# A nanobody against ketosteroid isomerase

A lone tyrosine is the only aromatic residue at this site on ketosteroid isomerase from Aliterella atlantica CENA595. The site also includes an alanine-rich helix, a strand and an acidic patch.

Target sequence: MSQAAQKAAISQYYASLAAMDRDGWLEVLAADAVIYDPVGKPPLRVQENSPKFFDLLSRFYKQFAIVQDYVFIVGQKAAVKWTMRVVAINERTAKAEGISVFEFDKQGKIALIESYWDEASIKGQLAG

Starting nanobody: QVQLQESGGGLVQPGGSLRLSCAASGSVSSINASGWYRQPPGKQREWVATIVPTGQAFYADSVKGRFAISRDNAKNTVYLQMNDLKPEDTAVYYCNANLGYSRSWGQGTQVTVSS

In silico complex, binder last:
Amino acid sequence: MSQAAQKAAISQYYASLAAMDRDGWLEVLAADAVIYDPVGKPPLRVQENSPKFFDLLSRFYKQFAIVQDYVFIVGQKAAVKWTMRVVAINERTAKAEGISVFEFDKQGKIALIESYWDEASIKGQLAG
Amino acid sequence: QVQLQESGGGLVQPGGSLRLSCAASGSVSSINASGWYRQPPGKQREWVATIVPTGQAFYADSVKGRFAISRDNAKNTVYLQMNDLKPEDTAVYYCNANLGYSRSWGQGTQVTVSS
Repeated sequence: MSQAAQKAAISQYYASLAAMDRDGWLEVLAADAVIYDPVGKPPLRVQENSPKFFDLLSRFYKQFAIVQDYVFIVGQKAAVKWTMRVVAINERTAKAEGISVFEFDKQGKIALIESYWDEASIKGQLAG
Repeated sequence: QVQLQESGGGLVQPGGSLRLSCAASGSVSSINASGWYRQPPGKQREWVATIVPTGQAFYADSVKGRFAISRDNAKNTVYLQMNDLKPEDTAVYYCNANLGYSRSWGQGTQVTVSS
């Protein structure tokens, strides 16, 4: 799998989240993909949980703006530093940054994501 | 219900430029985000670019720096400016509109990059 294809899959992953686009998101994920977002919470098993995940996103958030600050790829793994700004349904805004590690399968699909960030900070900012 | 119509495709030499347009009609206020996909000959449809409500644009690595997606909300039209075109950019280009859990698609416009 080329790095160009890996970078494209990562970019489509973030574009799909920003667009609330479940289909575009699923296109770059392995059927058995597992997402820890953030690490420490129960994983999202993409095959079983994706409708519920996007339902929750749309209930709380109006917009995402996600920037890939740095992308580093070694073999079949990538580390991405990102910055995110959100606008909640109640029009409040929040900002977060974090690091996500991606692992690709042999077909070039994303099979594992481990995201390191402080989700409680987002909730605190949106509360008030 | 959202209907999408692409235009602006054609035949162009390598290094050339084209601007694709995607006009939306119907329930256009329900469009959350817009994008472009392409299907090269004999291949699966692949993602090209997305523009989201904040104005942020995302690109596949193969087109980054050469293509630019933009939106004119007054005309309900999304554009894809394609510069420095290469033979591998030859494909049917489809626009889409994200409506939440569903997507609406245009019929496609052919782009052919050949000497």

All structures and outcomes here are computed from models of the interface, not measured. Numbering is sequential along each chain, and residues belong to the nanobody unless marked as the target's.

## Phenylalanine 58 to serine, tyrosine 101 to asparagine

What happens when CDR2 and CDR3 each exchange a ring for a small polar group?

Predicted affinity falls sharply. Phe58 originally rests on target Tyr14, Ala15 and Ala18, while Tyr101 hydrogen-bonds to target Asp55. The variant cannot be placed reliably, and either mutation could be responsible. The starting design stays.

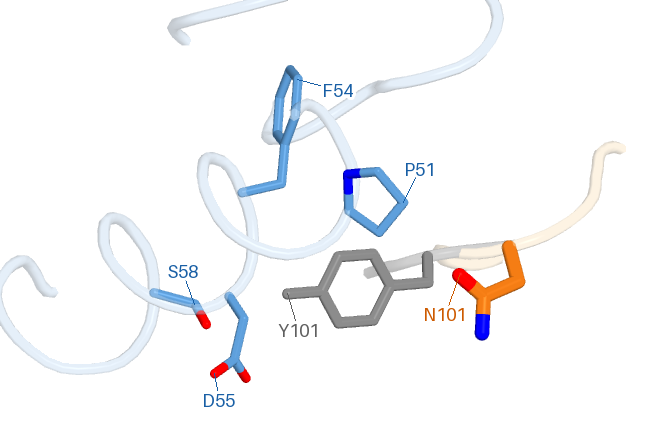
Tyrosine 101 (gray) to asparagine (orange), with target Pro51, Phe54, Asp55 and Ser58 (blue). Dashes in these pictures mark polar contacts in a single prediction; only those that persist from model to model count as bonds in the text.

## Phenylalanine 58 to tyrosine, serine 102 to glycine

How does the design fare with a hydroxyl added in CDR2 and a side chain removed in CDR3?

Predicted binding is improved, making this the best design so far. Tyr58 keeps phenylalanine's packing and adds a hydrogen bond to the backbone of target Ile66, while Gln56 and Tyr101 lose their bonds to the target backbone. Position 102 has no lasting contact either way. The hydroxyl plausibly helps, but neither mutation is tested alone.

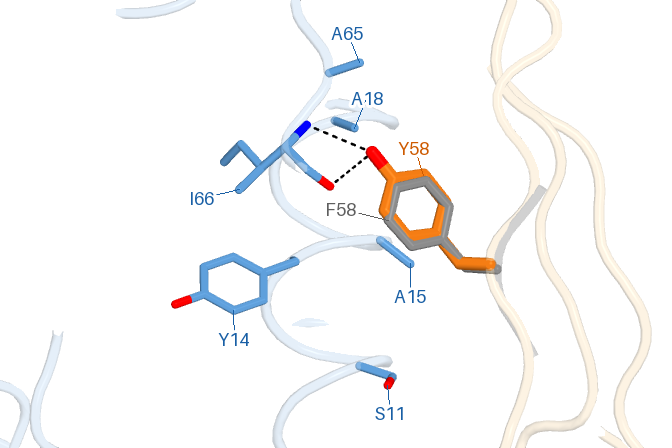
Phenylalanine 58 to tyrosine, with target Tyr14, Ala15, Ala18 and Ile66.

## Threonine 54 to proline

What does proline do at this point in CDR2?

Predicted affinity rises, and the mutation is carried forward. Thr54 lies against target Gln63, which Pro54 only grazes, so contacts do not explain the gain. Proline restricts the backbone and may steady a useful loop shape.

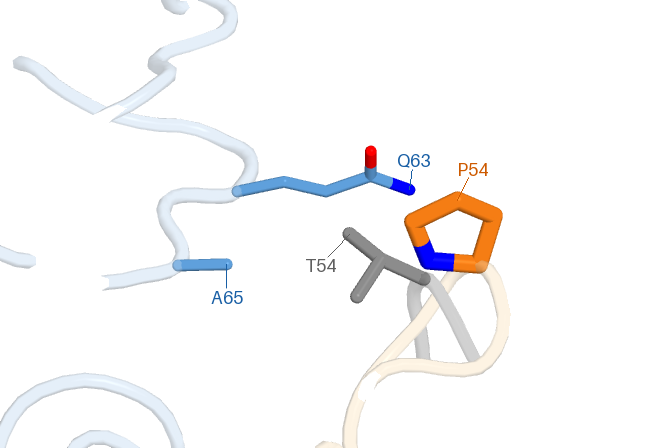
Threonine 54 to proline, with target Gln63 and Ala65.

## Valine 52 to proline, glycine 100 to leucine

What about another CDR2 proline, paired with leucine in CDR3?

Predicted binding is greatly reduced. Pro52 meets target Ala18 and Ala19 as valine does, and Leu100 loses glycine's faint contact with target Met20. Framework Tyr37 leaves target Glu27, and Gln56 leaves target Ala65, suggesting a wider shift.

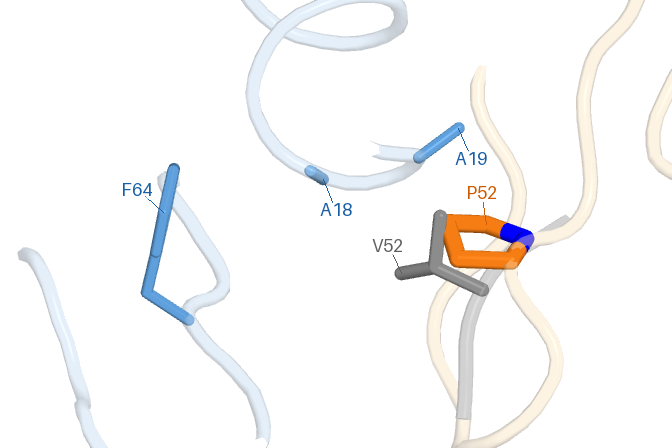
Valine 52 to proline, with target Ala18, Ala19 and Phe64.

## Tyrosine 58 to asparagine, asparagine 98 to threonine

How do small polar replacements fare at these CDR2 and CDR3 positions?

Predicted affinity drops steeply. In the best design so far, Tyr58 spans the target's helix and strand, and Asn98 hydrogen-bonds to target Asp21. The variant has no dependable bound model, perhaps because asparagine cannot cover the surface that the ring does.

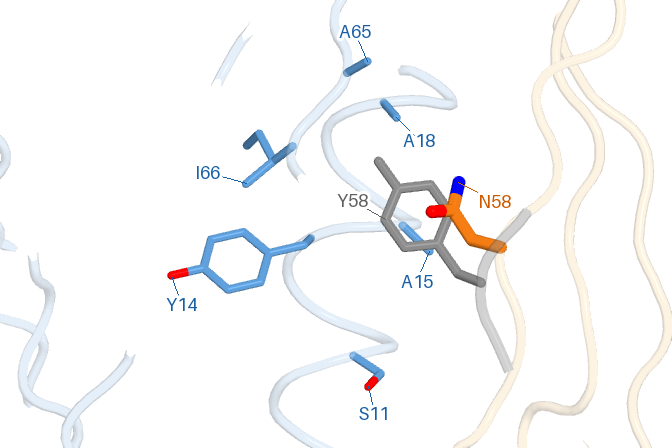
Tyrosine 58 to asparagine, with target Tyr14, Ala15, Ala18 and Ile66.

## Valine 52 to threonine

Does exchanging a methyl for a hydroxyl in CDR2 matter?

Yes, predicted binding is much reduced. Thr52 still meets target Ala18 and Ala19, but Thr50 loses contact with target Ala15, and Arg103 loses its salt bridge to target Asp23. Alanine side chains offer no hydrogen-bond partner, so burying a hydroxyl against them is probably costly.

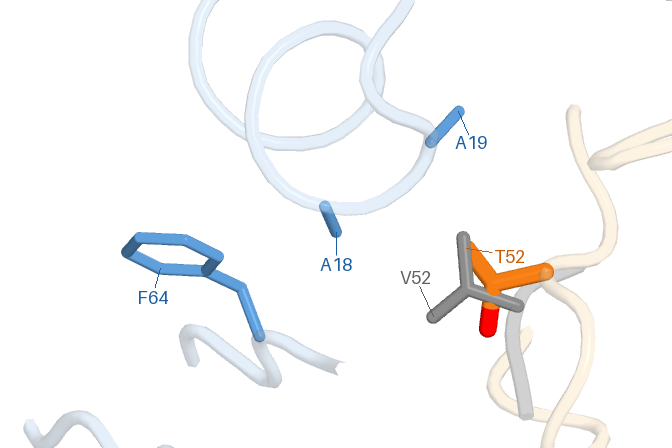
Valine 52 to threonine, with target Ala18, Ala19 and Phe64.

## Alanine 33 to serine, asparagine 98 to arginine

What follows from a hydroxyl in CDR1 and a positive charge in CDR3?

Predicted affinity falls a long way. Ser33 retains alanine's contact with target Ala19. Arg98 trades asparagine's hydrogen bond to target Asp21 for bonds to the backbone of target Ala19 and Met20. These broader contacts do not explain the loss, though burying polar groups might.

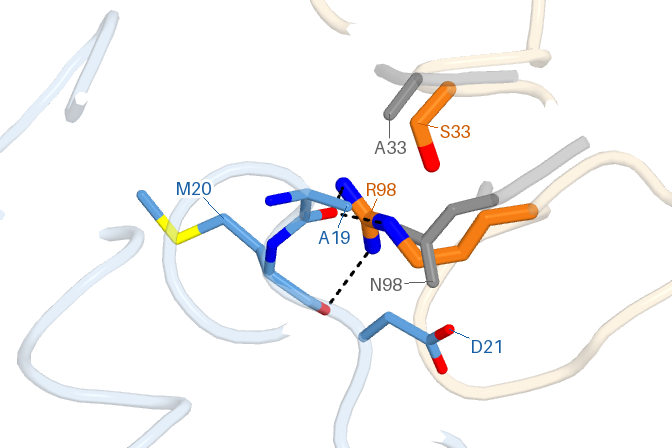
Asparagine 98 to arginine and alanine 33 to serine, with target Ala19, Met20 and Asp21.

## Tyrosine 58 to tryptophan

How does a larger aromatic side chain do in CDR2?

It greatly reduces predicted binding. Trp58 gives up tyrosine's contacts with target Tyr14 and Ile66, instead touching target Ser11 and hydrogen-bonding to target Gln68. Tyr37 switches from target Glu27 to Asp21, suggesting that the bulk displaces the nanobody in this model.

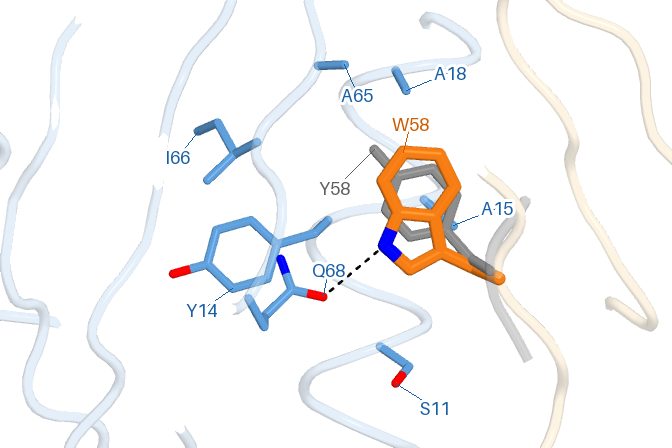
Tyrosine 58 to tryptophan, with target Ser11, Tyr14, Ile66 and Gln68.

## Tyrosine 58 to tryptophan, glycine 100 to serine

What if that tryptophan comes with a serine in CDR3?

Predicted binding is essentially unchanged from the best design so far, which keeps its place. This time Trp58 preserves tyrosine's helix packing and its bond to the backbone of target Ile66, so the larger ring can fit. Ser100 has no stable target contact, leaving its apparent compensation unexplained.

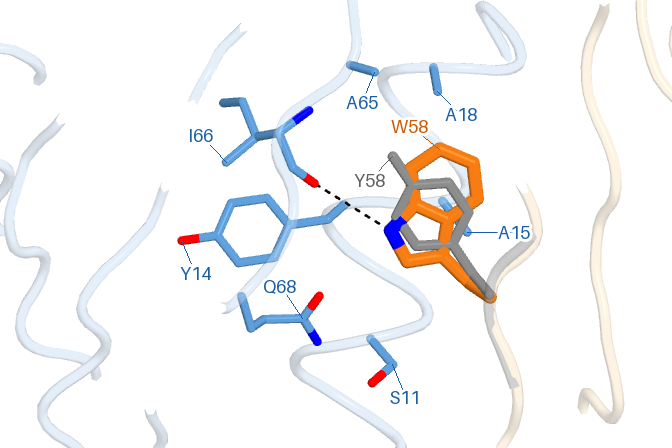
Tyrosine 58 to tryptophan, with target Tyr14, Ala15, Ala18, Ala65 and Ile66.

## Proline 53 to asparagine, arginine 103 to asparagine

What do neutral amides do at these CDR2 and CDR3 positions?

Predicted affinity falls. Asn53 keeps proline's contact with target Gln63. Arg103 forms salt bridges with target Asp21, Asp23 and Glu27, whereas Asn103 merely brushes the aspartates. Tyr37 and Asn98 also lose hydrogen bonds to this acidic patch. The missing charge is a likely cause.

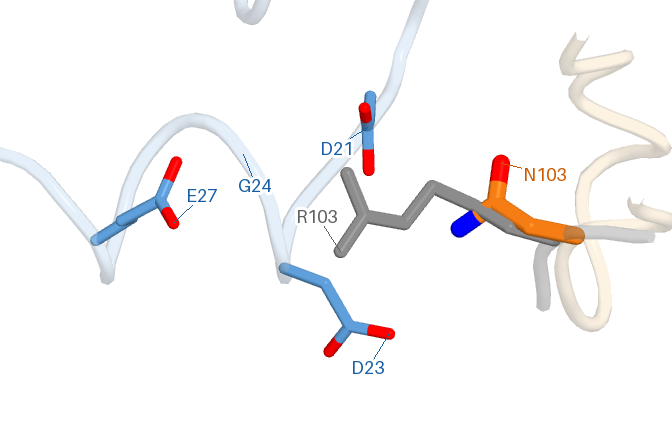
Arginine 103 to asparagine, with target Asp21, Asp23 and Glu27.

## Tyrosine 59 to phenylalanine, arginine 103 to histidine

What comes of removing a CDR2 hydroxyl and putting histidine in CDR3?

Predicted binding is reduced. Either ring at position 59 hardly reaches target Ser11. His103 replaces arginine's salt bridges with a hydrogen bond to target Asp21, and Tyr37 leaves target Glu27. Shorter and mostly neutral, histidine probably suits these acids less well.

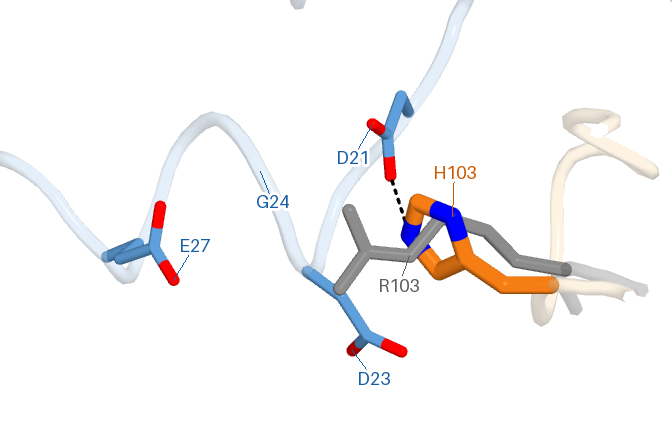
Arginine 103 to histidine, with target Asp21, Asp23 and Glu27.

## Threonine 50 to isoleucine, proline 53 to histidine

How does the design respond to larger residues in CDR2?

Predicted affinity falls heavily. Beforehand, Thr50 sits against target Ala15 and Pro53 against target Gln63. Afterwards, no convincing complex emerges. Crowding is possible, but neither mutation can be singled out.

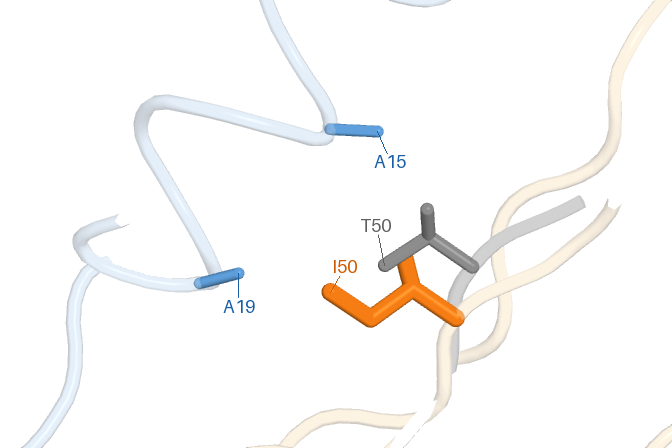
Threonine 50 to isoleucine, with target Ala15 and Ala19.

## Tyrosine 58 to leucine

What happens with a branched hydrophobic residue at this CDR2 position?

Predicted binding is sharply reduced, and the nanobody's placement becomes uncertain. Leucine lacks both the flat ring that covers target Tyr14, Ala15 and Ala18 and the donor that reaches target Ile66. Hydrophobicity alone appears insufficient.

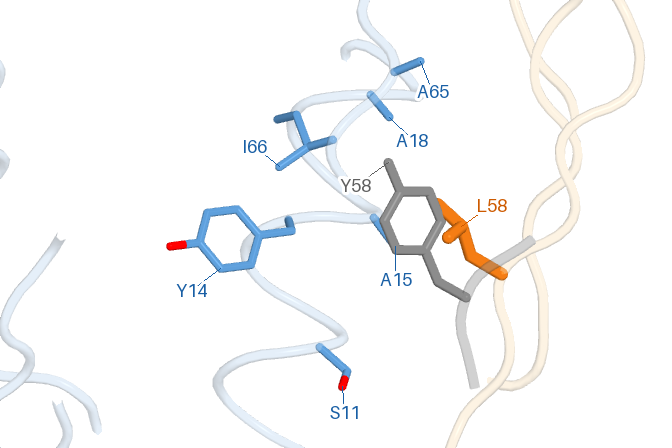
Tyrosine 58 to leucine, with target Tyr14, Ala15, Ala18 and Ile66.

## Asparagine 98 to valine, tyrosine 101 to glycine

How does CDR3 fare with valine and glycine in these places?

Predicted affinity rises, and this becomes the best design so far. Val98 gives up asparagine's hydrogen bond to target Asp21 but still touches that residue and adds target Ala19. Tyr101 has no persistent contact by now, nor does Gly101. Better nonpolar packing or a freer loop could contribute.

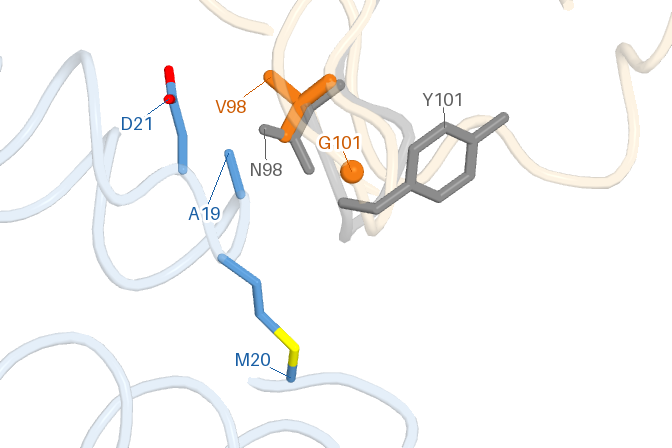
Asparagine 98 to valine and tyrosine 101 to glycine, with target Ala19, Met20 and Asp21.

## Proline 54 to threonine, valine 98 to arginine

What if threonine returns to CDR2 while arginine enters CDR3?

Predicted binding is reduced. Thr54 touches target Gln63 and Ala65 more than proline does. Arg98 loses valine's contact with target Ala19 and forms a salt bridge with target Asp21, while Arg103 loses its bridge to target Asp23. The arginines may compete, and undoing the helpful proline probably costs something too.

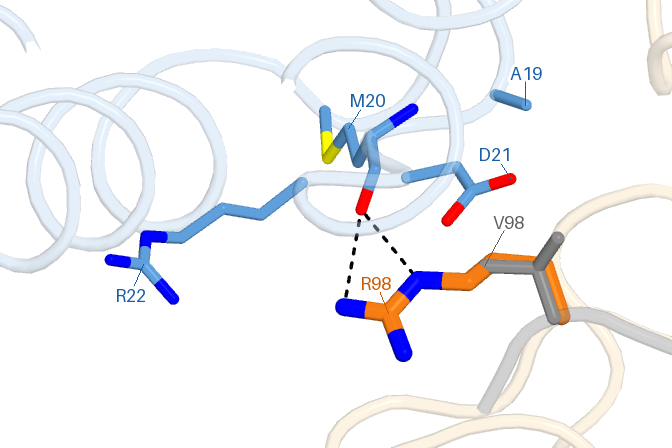
Valine 98 to arginine, with target Ala19, Met20, Asp21 and Arg22.

## Alanine 33 to valine, arginine 103 to tyrosine

What results from branching in CDR1 and an aromatic ring in CDR3?

Predicted affinity is far lower. Ala33 originally meets target Ala19 and Arg103 engages the acidic patch, but the variant has no trustworthy bound arrangement. Lost charge, added bulk or both may be responsible.

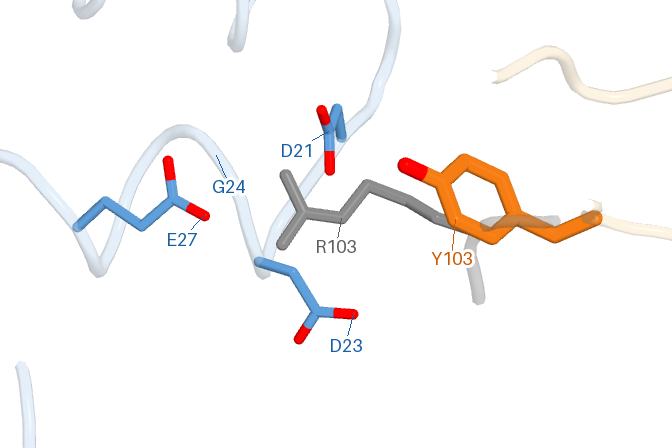
Arginine 103 to tyrosine, overlaid on the earlier design's pose, with target Asp21, Asp23 and Glu27.

## Valine 52 to isoleucine, arginine 103 to isoleucine

How does isoleucine do in both CDR2 and CDR3?

Predicted binding is greatly reduced, with no reliable model of the complex. Ile103 cannot replace arginine's salt bridges, and Ile52 may crowd target Ala18 and Ala19, where valine fits. Their effects cannot be separated.

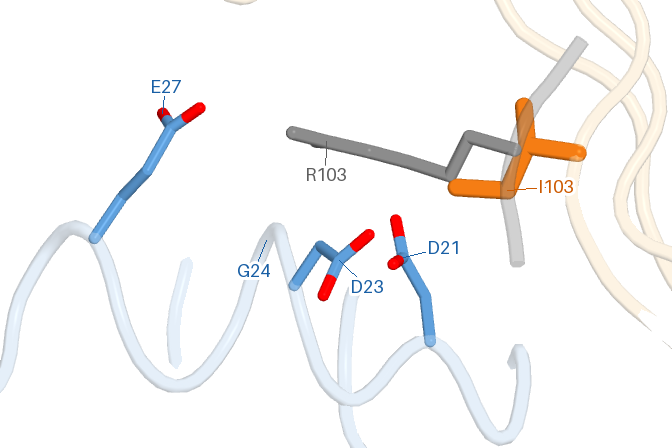
Arginine 103 to isoleucine, with target Asp21, Asp23 and Glu27.

## What this target wants from a binder

The best design overall combines threonine 54 to proline, phenylalanine 58 to tyrosine, asparagine 98 to valine, tyrosine 101 to glycine and serine 102 to glycine. Its predicted binding is greatly improved over the start, and its interface is confidently modelled.

Final sequence: QVQLQESGGGLVQPGGSLRLSCAASGSVSSINASGWYRQPPGKQREWVATIVPPGQAYYADSVKGRFAISRDNAKNTVYLQMNDLKPEDTAVYYCNAVLGGGRSWGQGTQVTVSS

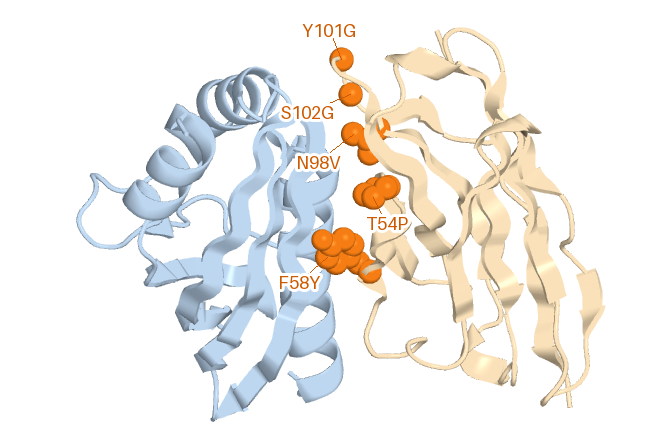
The final complex, with the target pale blue, the nanobody pale orange and side chains that differ from the start as orange spheres.

The predictions favor an aromatic residue at position 58 that covers the target helix and hydrogen-bonds to the backbone of target Ile66, with tyrosine more dependable than tryptophan. They also favor Arg103, long and positively charged, against target Asp21, Asp23 and Glu27. Compact, nonpolar Ala33, Val52 and Val98 surround target Ala19, and Pro54 may help through loop shape. Framework Tyr37, Trp47 and Asp61 also contact the target, though none is varied.

The predictions argue against leucine at position 58 and threonine at 52. With less certainty, because the mutations come in pairs, they also discourage small polar residues at 58, arginine at 98, extra bulk facing the target's alanines and any loss of charge at 103.